# Side-chain substitutions in a minibinder against an Anaerotignum DUF3846 protein

The starting design was a 94-residue minibinder that laid its third and fourth helices against a DUF3846 domain-containing protein from Anaerotignum. All structures and rankings described here were predicted by computation, and none was measured.

Target sequence: MKYEKCEKCGAHLDHGERCDCEKEKELEALLVPAKGKIQRIRIKDSLAEWQKAVGGYIETVTMAEGVVLICNKEGKLLDLPVNEHLCQINGDFLLAGVRGDGFVSLTRKQMEQLERLFA

Starting binder sequence: SRTVELFEELIRMAPGMAEEFEEVMRMAERFERFAARGSSSRGFQREAQRRLDKVKREILRAVRKMINQAPQSEWEEIFNIFVEIMNRLRDAAN

Structure prediction before any mutation:
């Protein structure tokens, strides 16, 4: 199945998905690379930036109340490396806050707790 | 105790890890009893921190193994239990 692209930023869109490239808000998140140490990052909250971070289309999984795991939707299909921190995930993943329909910054407490788990 | 109840919940969720969690639970109980003596001496505080660090490492190792085997639907509950155990141990250390 072919996916669409946003004409403005080039982000790949699932069927019916809308691009949010005009959003300028940066969020505080965590990057958990497949190999290596968890990192605190700031990331622009746009579909293109999330896709760039995981290397393709994104999939979300609830990790905790108010916390979502963002990973490559096609990680197994693309044979991305198994993540050493969470072996059910292929490739790098990110952790972000969630409220309602949108991503938000992780709180300091959330970051500390997640860093402790994925250290 | 509440710490024991939390470990028992983890065992209920992952019975194949029961022996492993029982060992860590006993270590946590020993630490809590040690910490309850409550001394301000530098030697006591240093030893309490050493024991706390060891218990935390063992809990982390076991919980990481558990979450890697668990279905995604269980991840939130496992994480919440992990956080509560760690907070209780921190509070016991004062």
């Amino acid at each position: 199945m072919k996916y669409e692209k946003c004409e403005k930023c080039g982000a790949h869109l699932d069927h019916g998905e809308r691009c949010d490239c005009e959003k300028e808000k940066e969020l505080e998140a965590l990057l958990v690379p497949a190999k290596g140490k968890i990192q605190r990052i700031r990331i622009k909250d746009s579909l293109a930036e999330w896709q760039k971070a995981v290397g393709g289309y994104i999939e979300t999984v609830t990790m905790a109340e108010g916390v979502v795991l963002i990973c490559n939707k096609e990680g197994k299909l693309l044979d991305l490396p198994v993540n050493e921190h969470l072996c059910q995930i292929n490739g790098d993943f990110l952790l972000a806050g969630v409220r309602g329909d949108g991503f938000v910054s992780l709180t300091r407490k959330q970051m500390e707790q997640l860093e402790r788990l994925f250290a | 105790s509440r710490t024991v109840e939390l470990f028992e919940e983890l065992i209920r969720m992952a019975p194949g890890m029961a022996e492993e969690f029982e060992e860590v639970m006993r270590m946590a109980e020993r630490f809590e009893r040690f910490a309850a003596r409550g001394s301000s001496s530098r030697g006591f505080q240093r030893e309490a921190q050493r024991r706390l660090d060891k218990v935390k490492r063992e809990i982390l190792r076991a919980v990481r193994k558990m979450i890697n085997q668990a279905p995604q639907s269980e991840w939130e509950e496992i994480f919440n239990i992990f956080v509560e155990i760690m907070n209780r141990l921190r509070d016991a250390a004062n």

On binder helix 3, Leu60 and Arg64 rested against target Leu117, while Asn68 and the nearby loop residue Ala70 formed hydrogen bonds with the target loop around Gln88. On helix 4, Trp75 and Phe79 covered a largely hydrophobic surface that included target Val61, Met63, Leu86 and Leu114. Binder Phe82, Val83 and Met86 followed the target's C-terminal helix.

Each variant was made from, and compared with, the best design so far, called the template. Residues belong to the binder unless marked as the target's.

## Helix 4 and the connecting loop

Val83Ile+Asp91Glu, both in helix 4, ranked far lower than the starting template. Isoleucine touched target Gln113 as valine had, and neither acid at position 91 had a consistent partner. Ile67 gained contact with target Leu117. These contacts did not account for the loss.

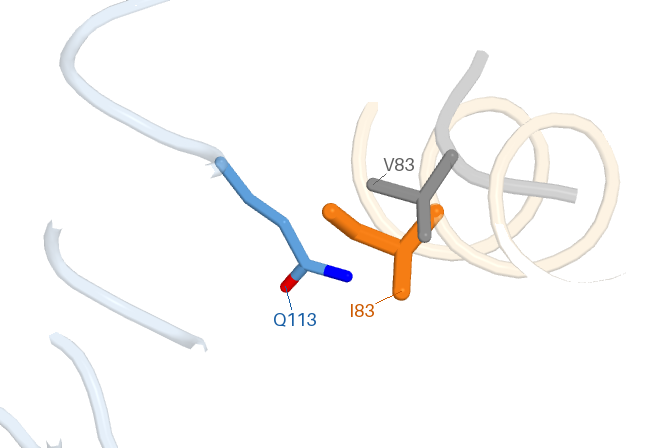
Val83Ile beside target Gln113, with the old side chain in gray, the new one in orange and the target in blue. These views use one predicted model apiece and draw its polar contacts as dashes; only those that persist from model to model count as bonds in the text.

With Ala70Thr, in the loop between the helices, predicted binding was much weaker. The backbone hydrogen bond to target Gln88 survived, and Ile67 again reached target Leu117. A β-branched side chain may have suited this turn poorly, although the contacts showed no clear cause.

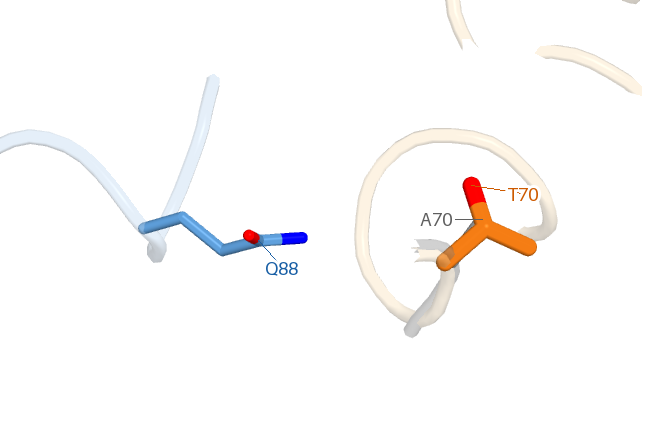
Ala70Thr beside target Gln88.

Glu76Lys, in helix 4, was inferior by the score. Glutamate had lain against target Ala64 and accepted a hydrogen bond from the backbone of target Glu65. Lysine touched target Thr62, Ala64 and Glu65 and formed a salt bridge with the last, but could not serve as an acceptor. The new charge pair was apparently a poor exchange for the backbone bond.

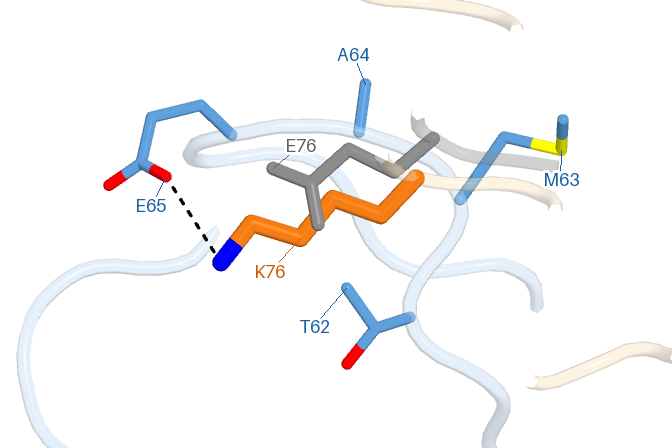
Glu76Lys with target Thr62, Met63, Ala64 and Glu65.

## Around target Arg116 and Leu117

Leu60Trp+Glu76Asn, one substitution in each helix, made the modelled interaction much weaker. Leucine had met target Leu117, and glutamate target Ala64 and Glu65, but the variant could not be placed reliably enough to assign new contacts. Crowding by the large indole ring was plausible, though inseparable from the change at position 76.

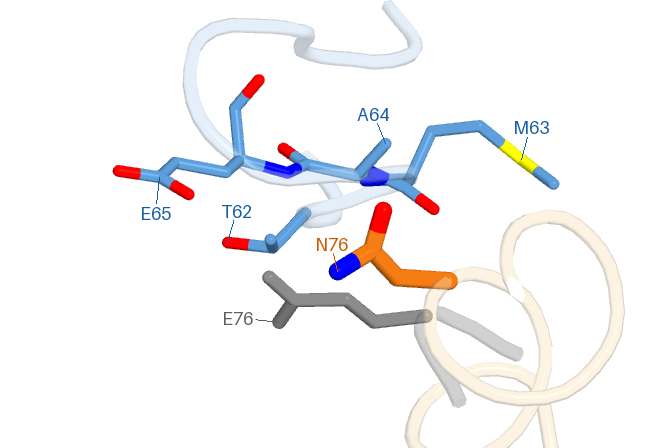
Glu76Asn near target Thr62 to Glu65, with the variant superimposed on the template's pose.

Arg64Lys+Val83Leu, in helices 3 and 4, ranked far lower. Arginine had lain against target Leu117 and hydrogen-bonded to the target backbone at Leu117 and Ala119, whereas lysine touched target His85 instead. Leu83 stayed against target Gln113. New hydrogen bonds from Ile67, Asn80 and Asn87 did not compensate. Lysine keeps the charge but lacks arginine's broad array of hydrogen-bond donors, which may have mattered, although neither substitution was tested alone.

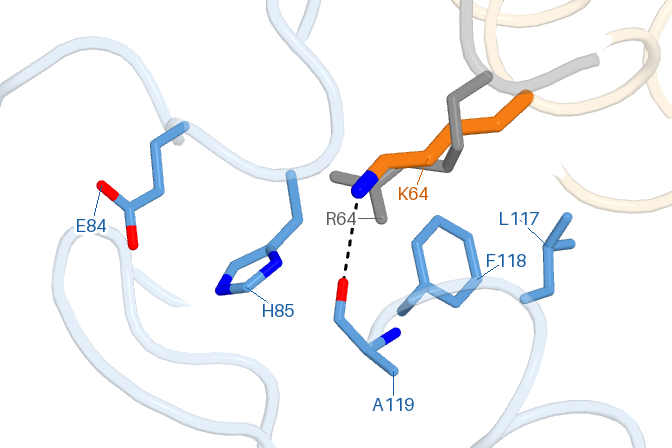
Arg64Lys among target His85, Leu117, Phe118 and Ala119.

For Arg64Phe+Phe82Arg, predicted binding was far weaker, and the binder's position on the target became uncertain. Phenylalanine could not have reproduced the side-chain hydrogen bonds of Arg64. In helix 4, a positive charge replaced a ring that had rested on target Arg116 and Leu117, inviting repulsion. Either change could have been responsible.

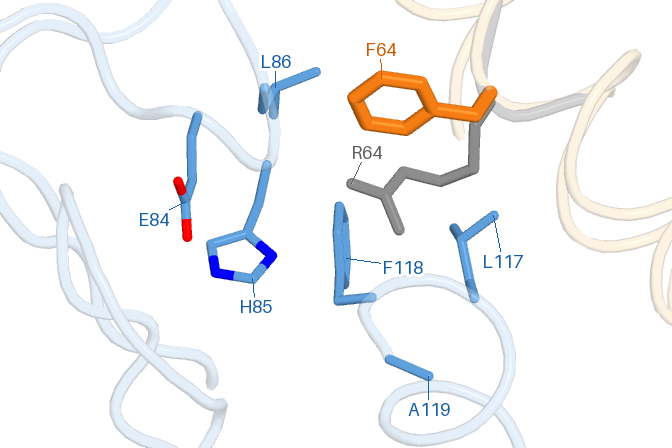
Arg64Phe near target His85, Leu86 and Leu117 to Ala119, with the variant overlaid on the template's pose.

The helix 4 pair Phe82Tyr+Met86Val was inferior to the template by the score. Tyrosine only grazed target Arg116 and gave up phenylalanine's contact with target Leu117, while the short valine lost methionine's hold on target Arg116. Although Ile67 picked up target Leu117, thinner coverage of the target helix probably explained the decline.

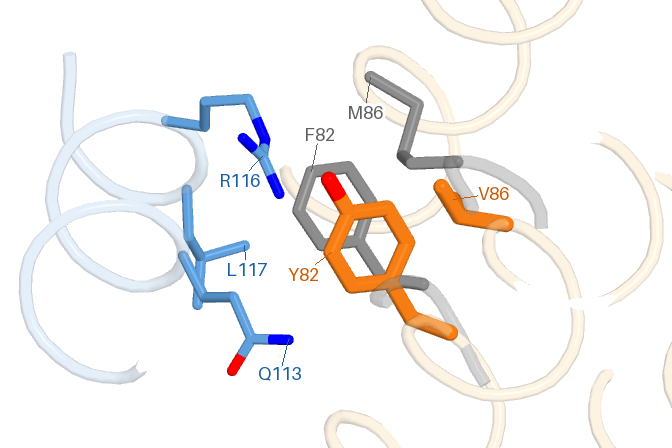
Phe82Tyr+Met86Val facing target Gln113, Arg116 and Leu117.

Leu60Ala, in helix 3, made the modelled interaction much stronger, and this variant replaced the starting design as the template. Leucine had touched target Leu117, whereas alanine lay against target Arg116. Val63 and Ile67 now met target Leu117, and Arg64 reached target Phe118 while losing its bond to target Ala119. The smaller side chain seemed to let helix 3 settle more snugly. A residue can make a reasonable hydrophobic contact and still obstruct its neighbours.

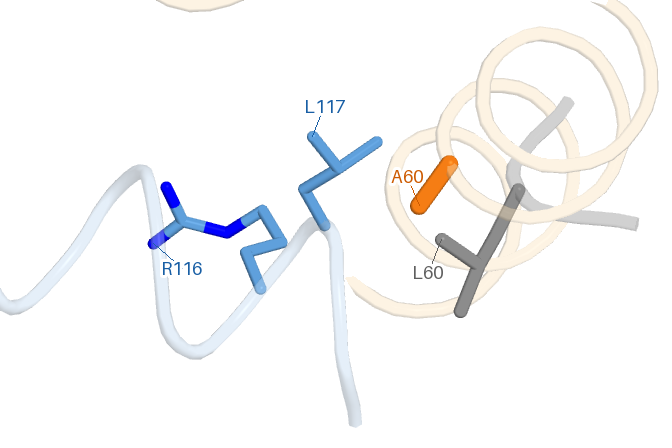
Leu60Ala beside target Arg116 and Leu117.

## The face of helix 3 and the charged rim

Ile67Gln+Asn80Gln, in helices 3 and 4, ranked far below the new template. Position 67 kept its backbone hydrogen bond to target Gln88 but lost its contact with target Leu117, and neighbouring Asn68 lost a bond to the backbone of target His85. Asn80 had only brushed target Ala64 and Glu65, and Gln80 found no lasting partner. A polar amide at the hydrophobic position 67 was the likelier cause.

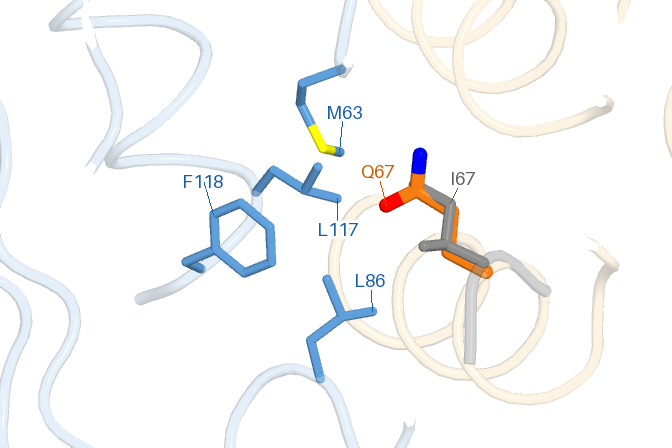
Ile67Gln among target Met63, Leu86, Leu117 and Phe118.

Val63Trp, in helix 3, weakened predicted binding. Tryptophan retained valine's contact with target Leu117 and added target Phe118, but Ile67 and Arg64, respectively, lost their packing against those residues. Ile67 shifted to target Leu86, Arg64 regained its bond to target Ala119, and Asn68 lost its backbone bond to target Gln88. The large ring appeared to gain surface at its neighbours' expense.

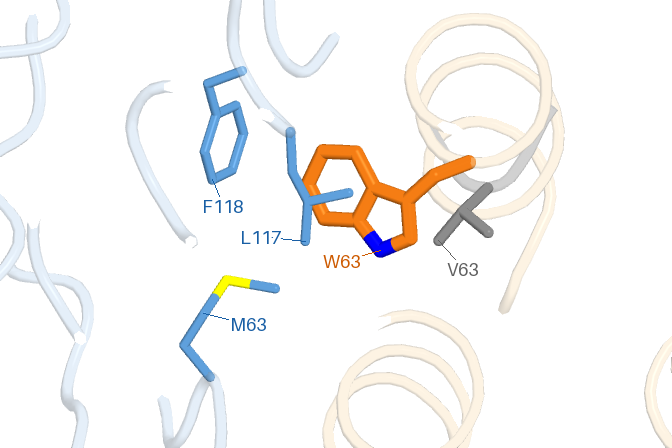
Val63Trp with target Met63, Leu117 and Phe118.

Lys56Glu+Arg90Glu, a charge reversal in each helix, ranked higher and became the template. Lys56 had placed a positive charge close to target Arg116, whereas Glu56 kept the packing and formed a salt bridge. Arg90 had lacked a regular partner, and Glu90 paired with target Lys109. A better electrostatic match to this basic rim was the probable reason, though the share of each substitution was unknown.

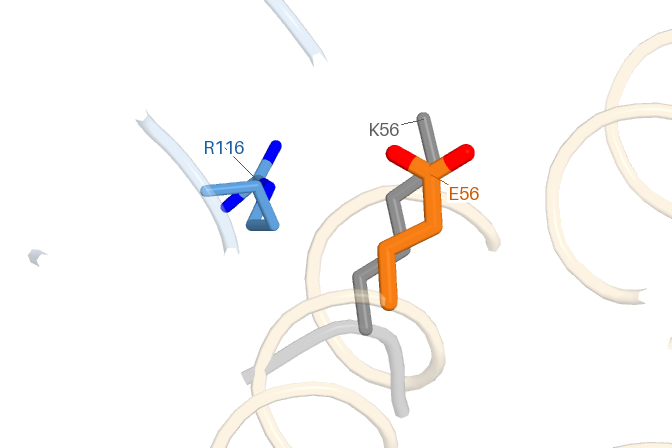
Lys56Glu beside target Arg116.

## The target loop from His85 to Gln88

Asn68His+Val83Gln, in helices 3 and 4, was far inferior by the score. Asn68 had hydrogen-bonded to the target backbone at His85 and Cys87, nestled against target Leu86 and Cys87, and bonded through its own backbone to target Gln88. Histidine retained only the His85 bond and the Cys87 packing. Gln83 merely skimmed target Gln110 and Gln113, and Glu90 lost its salt bridge. Both a poorer fit to the loop and looser packing at position 83 may have contributed.

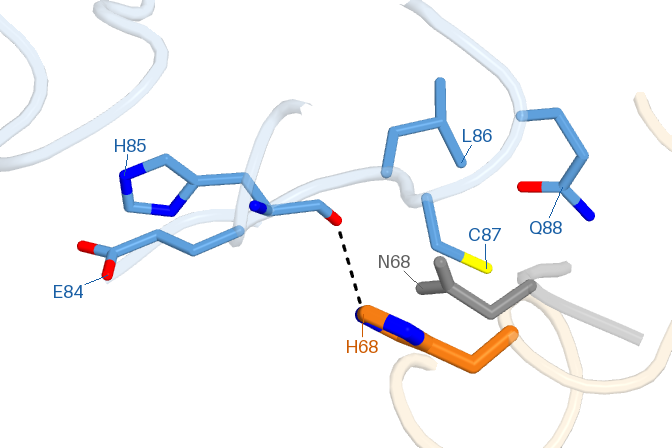
Asn68His against the target loop from Glu84 to Gln88.

With Glu56Asp+Asn68Val, both in helix 3, the modelled interaction became much weaker. Aspartate preserved the salt bridge to target Arg116 but not the packing. Valine still touched target Leu86 and Cys87, yet the hydrogen bonds of position 68 disappeared, as did the bond from Ala70 to target Gln88 and the contact of Trp75 with target Leu86. Together with the preceding variant, this suggested that the asparagine amide anchored the loop, although neither variant isolated it.

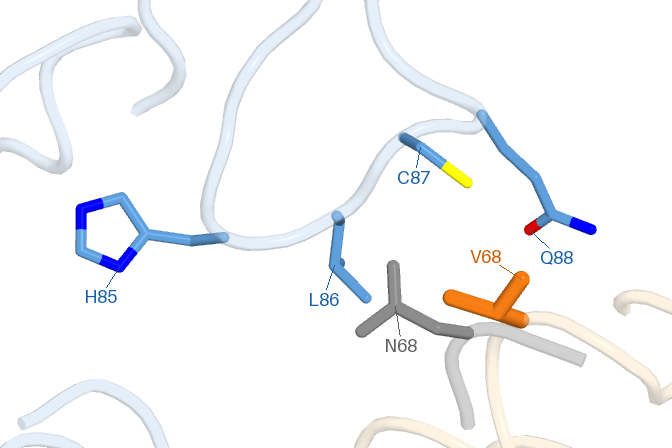
Asn68Val with target His85, Leu86, Cys87 and Gln88.

## Between the target's strands and C-terminal helix

Phe79Met+Val83Phe, a turn apart in helix 4, gave stronger predicted binding and was carried forward as the template. Phe79 had contacted target Ala64, Leu114 and Leu117, and methionine exchanged Leu114 for target Met63. Where Val83 had met only target Gln113, phenylalanine also reached target Ala64, Val67 and Leu114. Phe82 and Met86 gained contact with target Gln113, although Glu90 lost its salt bridge. Flexible methionine may have made room for a ring further along the helix, so the gain could be assigned only to the pair.

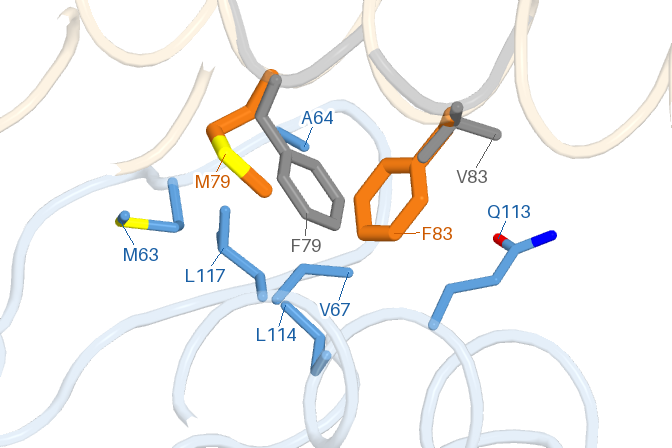
Phe79Met+Val83Phe among target Met63, Ala64, Val67, Gln113, Leu114 and Leu117.

Glu76Leu+Phe82Ser, also in helix 4, ranked lower. Leucine touched target Thr62 and Ala64 just as glutamate did in this template, but serine lost the ring's contacts with target Gln113 and Leu117. Arg57, Arg64 and Asn80 also shed interactions, while the Glu90 salt bridge returned. Loss of the phenyl ring seemed the more likely cause, consistent with the earlier Tyr82 variant.

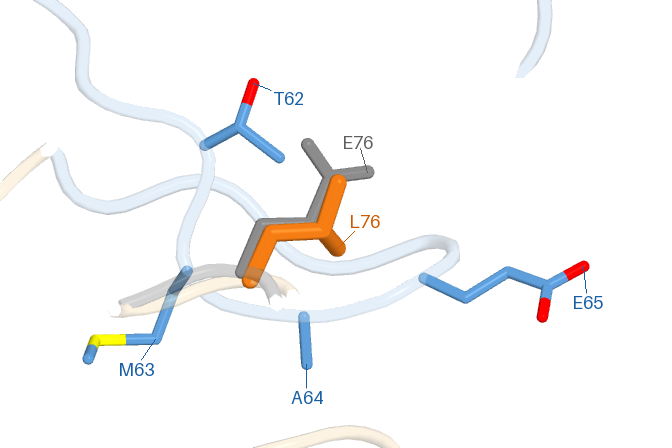
Glu76Leu beside target Thr62, Met63, Ala64 and Glu65.

## The edges of the interface

Glu56Ala, in helix 3, left predicted binding about the same, and the template was retained. Alanine still touched target Arg116 without the salt bridge, and Arg57 no longer pressed its like charge against that residue. The bridge therefore appeared dispensable here. The earlier gain from Lys56Glu+Arg90Glu may have come from removing lysine's repulsion, from the change at position 90, or from both.

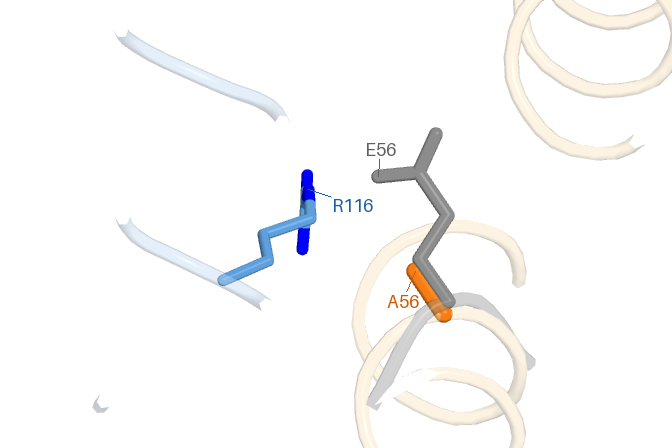
Glu56Ala beside target Arg116.

Ala70Ser+Pro71Ser, in the connecting loop, ranked about level with the template and was not adopted. Ser70 kept the backbone bond to target Gln88, which Pro71 had only brushed and Ser71 no longer held. Ile67 gained a backbone bond to the same residue, and Phe83 lost contact with target Val67. The turn seemed to tolerate small, unbranched serine better than threonine, though the two were tested in different backgrounds.

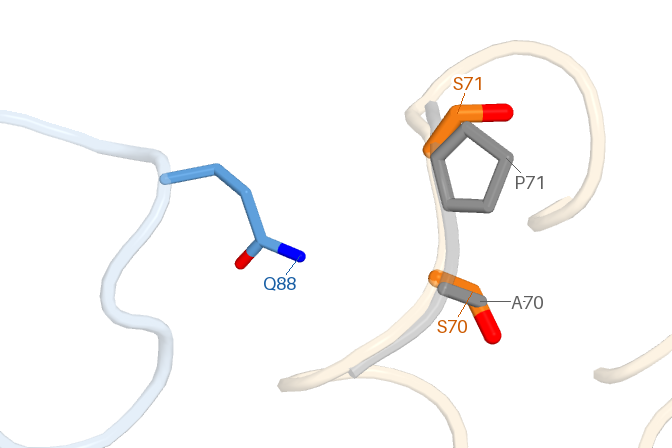
Ala70Ser+Pro71Ser beside target Gln88.

## The interface as a whole

The best design combined Leu60Ala, Lys56Glu+Arg90Glu and Phe79Met+Val83Phe. It ranked far higher than the starting design, and its interface was predicted with confidence.

Final binder sequence: SRTVELFEELIRMAPGMAEEFEEVMRMAERFERFAARGSSSRGFQREAQRRLDKVEREIARAVRKMINQAPQSEWEEIMNIFFEIMNRLEDAAN

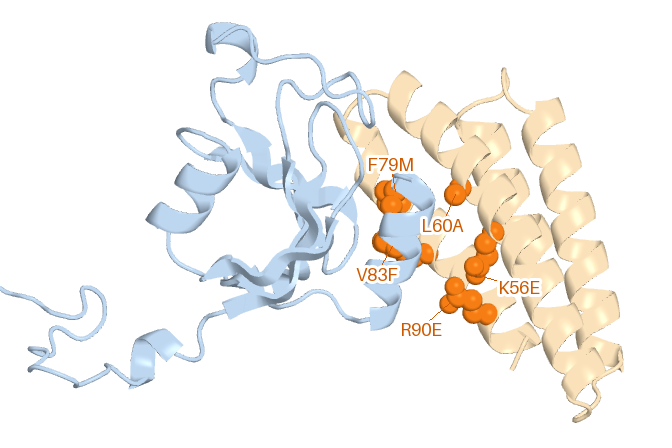
The final complex, with the target in pale blue, the binder in pale orange and the side chains that differ from the start as orange spheres.

The predictions favored a hydrophobic centre edged by hydrogen bonds to the target backbone. On helix 4, Trp75, which was never varied, joined Met79 and Phe83 in covering the surface around target Met63, Ala64 and Leu114, while Phe82 and Met86 lined the target helix. On helix 3, they favored a small residue at position 60 and medium-sized aliphatic side chains at 63 and 67. Arg64 and Asn68 supplied the polar anchors, to the target's C-terminus and its His85 to Gln88 loop. Near target Arg116 and Lys109, the preferred designs had glutamate or alanine at position 56 and glutamate at 90.

By the same predictions, the single substitutions to avoid were tryptophan at 63, threonine at 70 and lysine at 76. Paired substitutions argued, less directly, against bulk at 60, a polar residue at 67, and any of the tested replacements for Arg64, Asn68 or Phe82.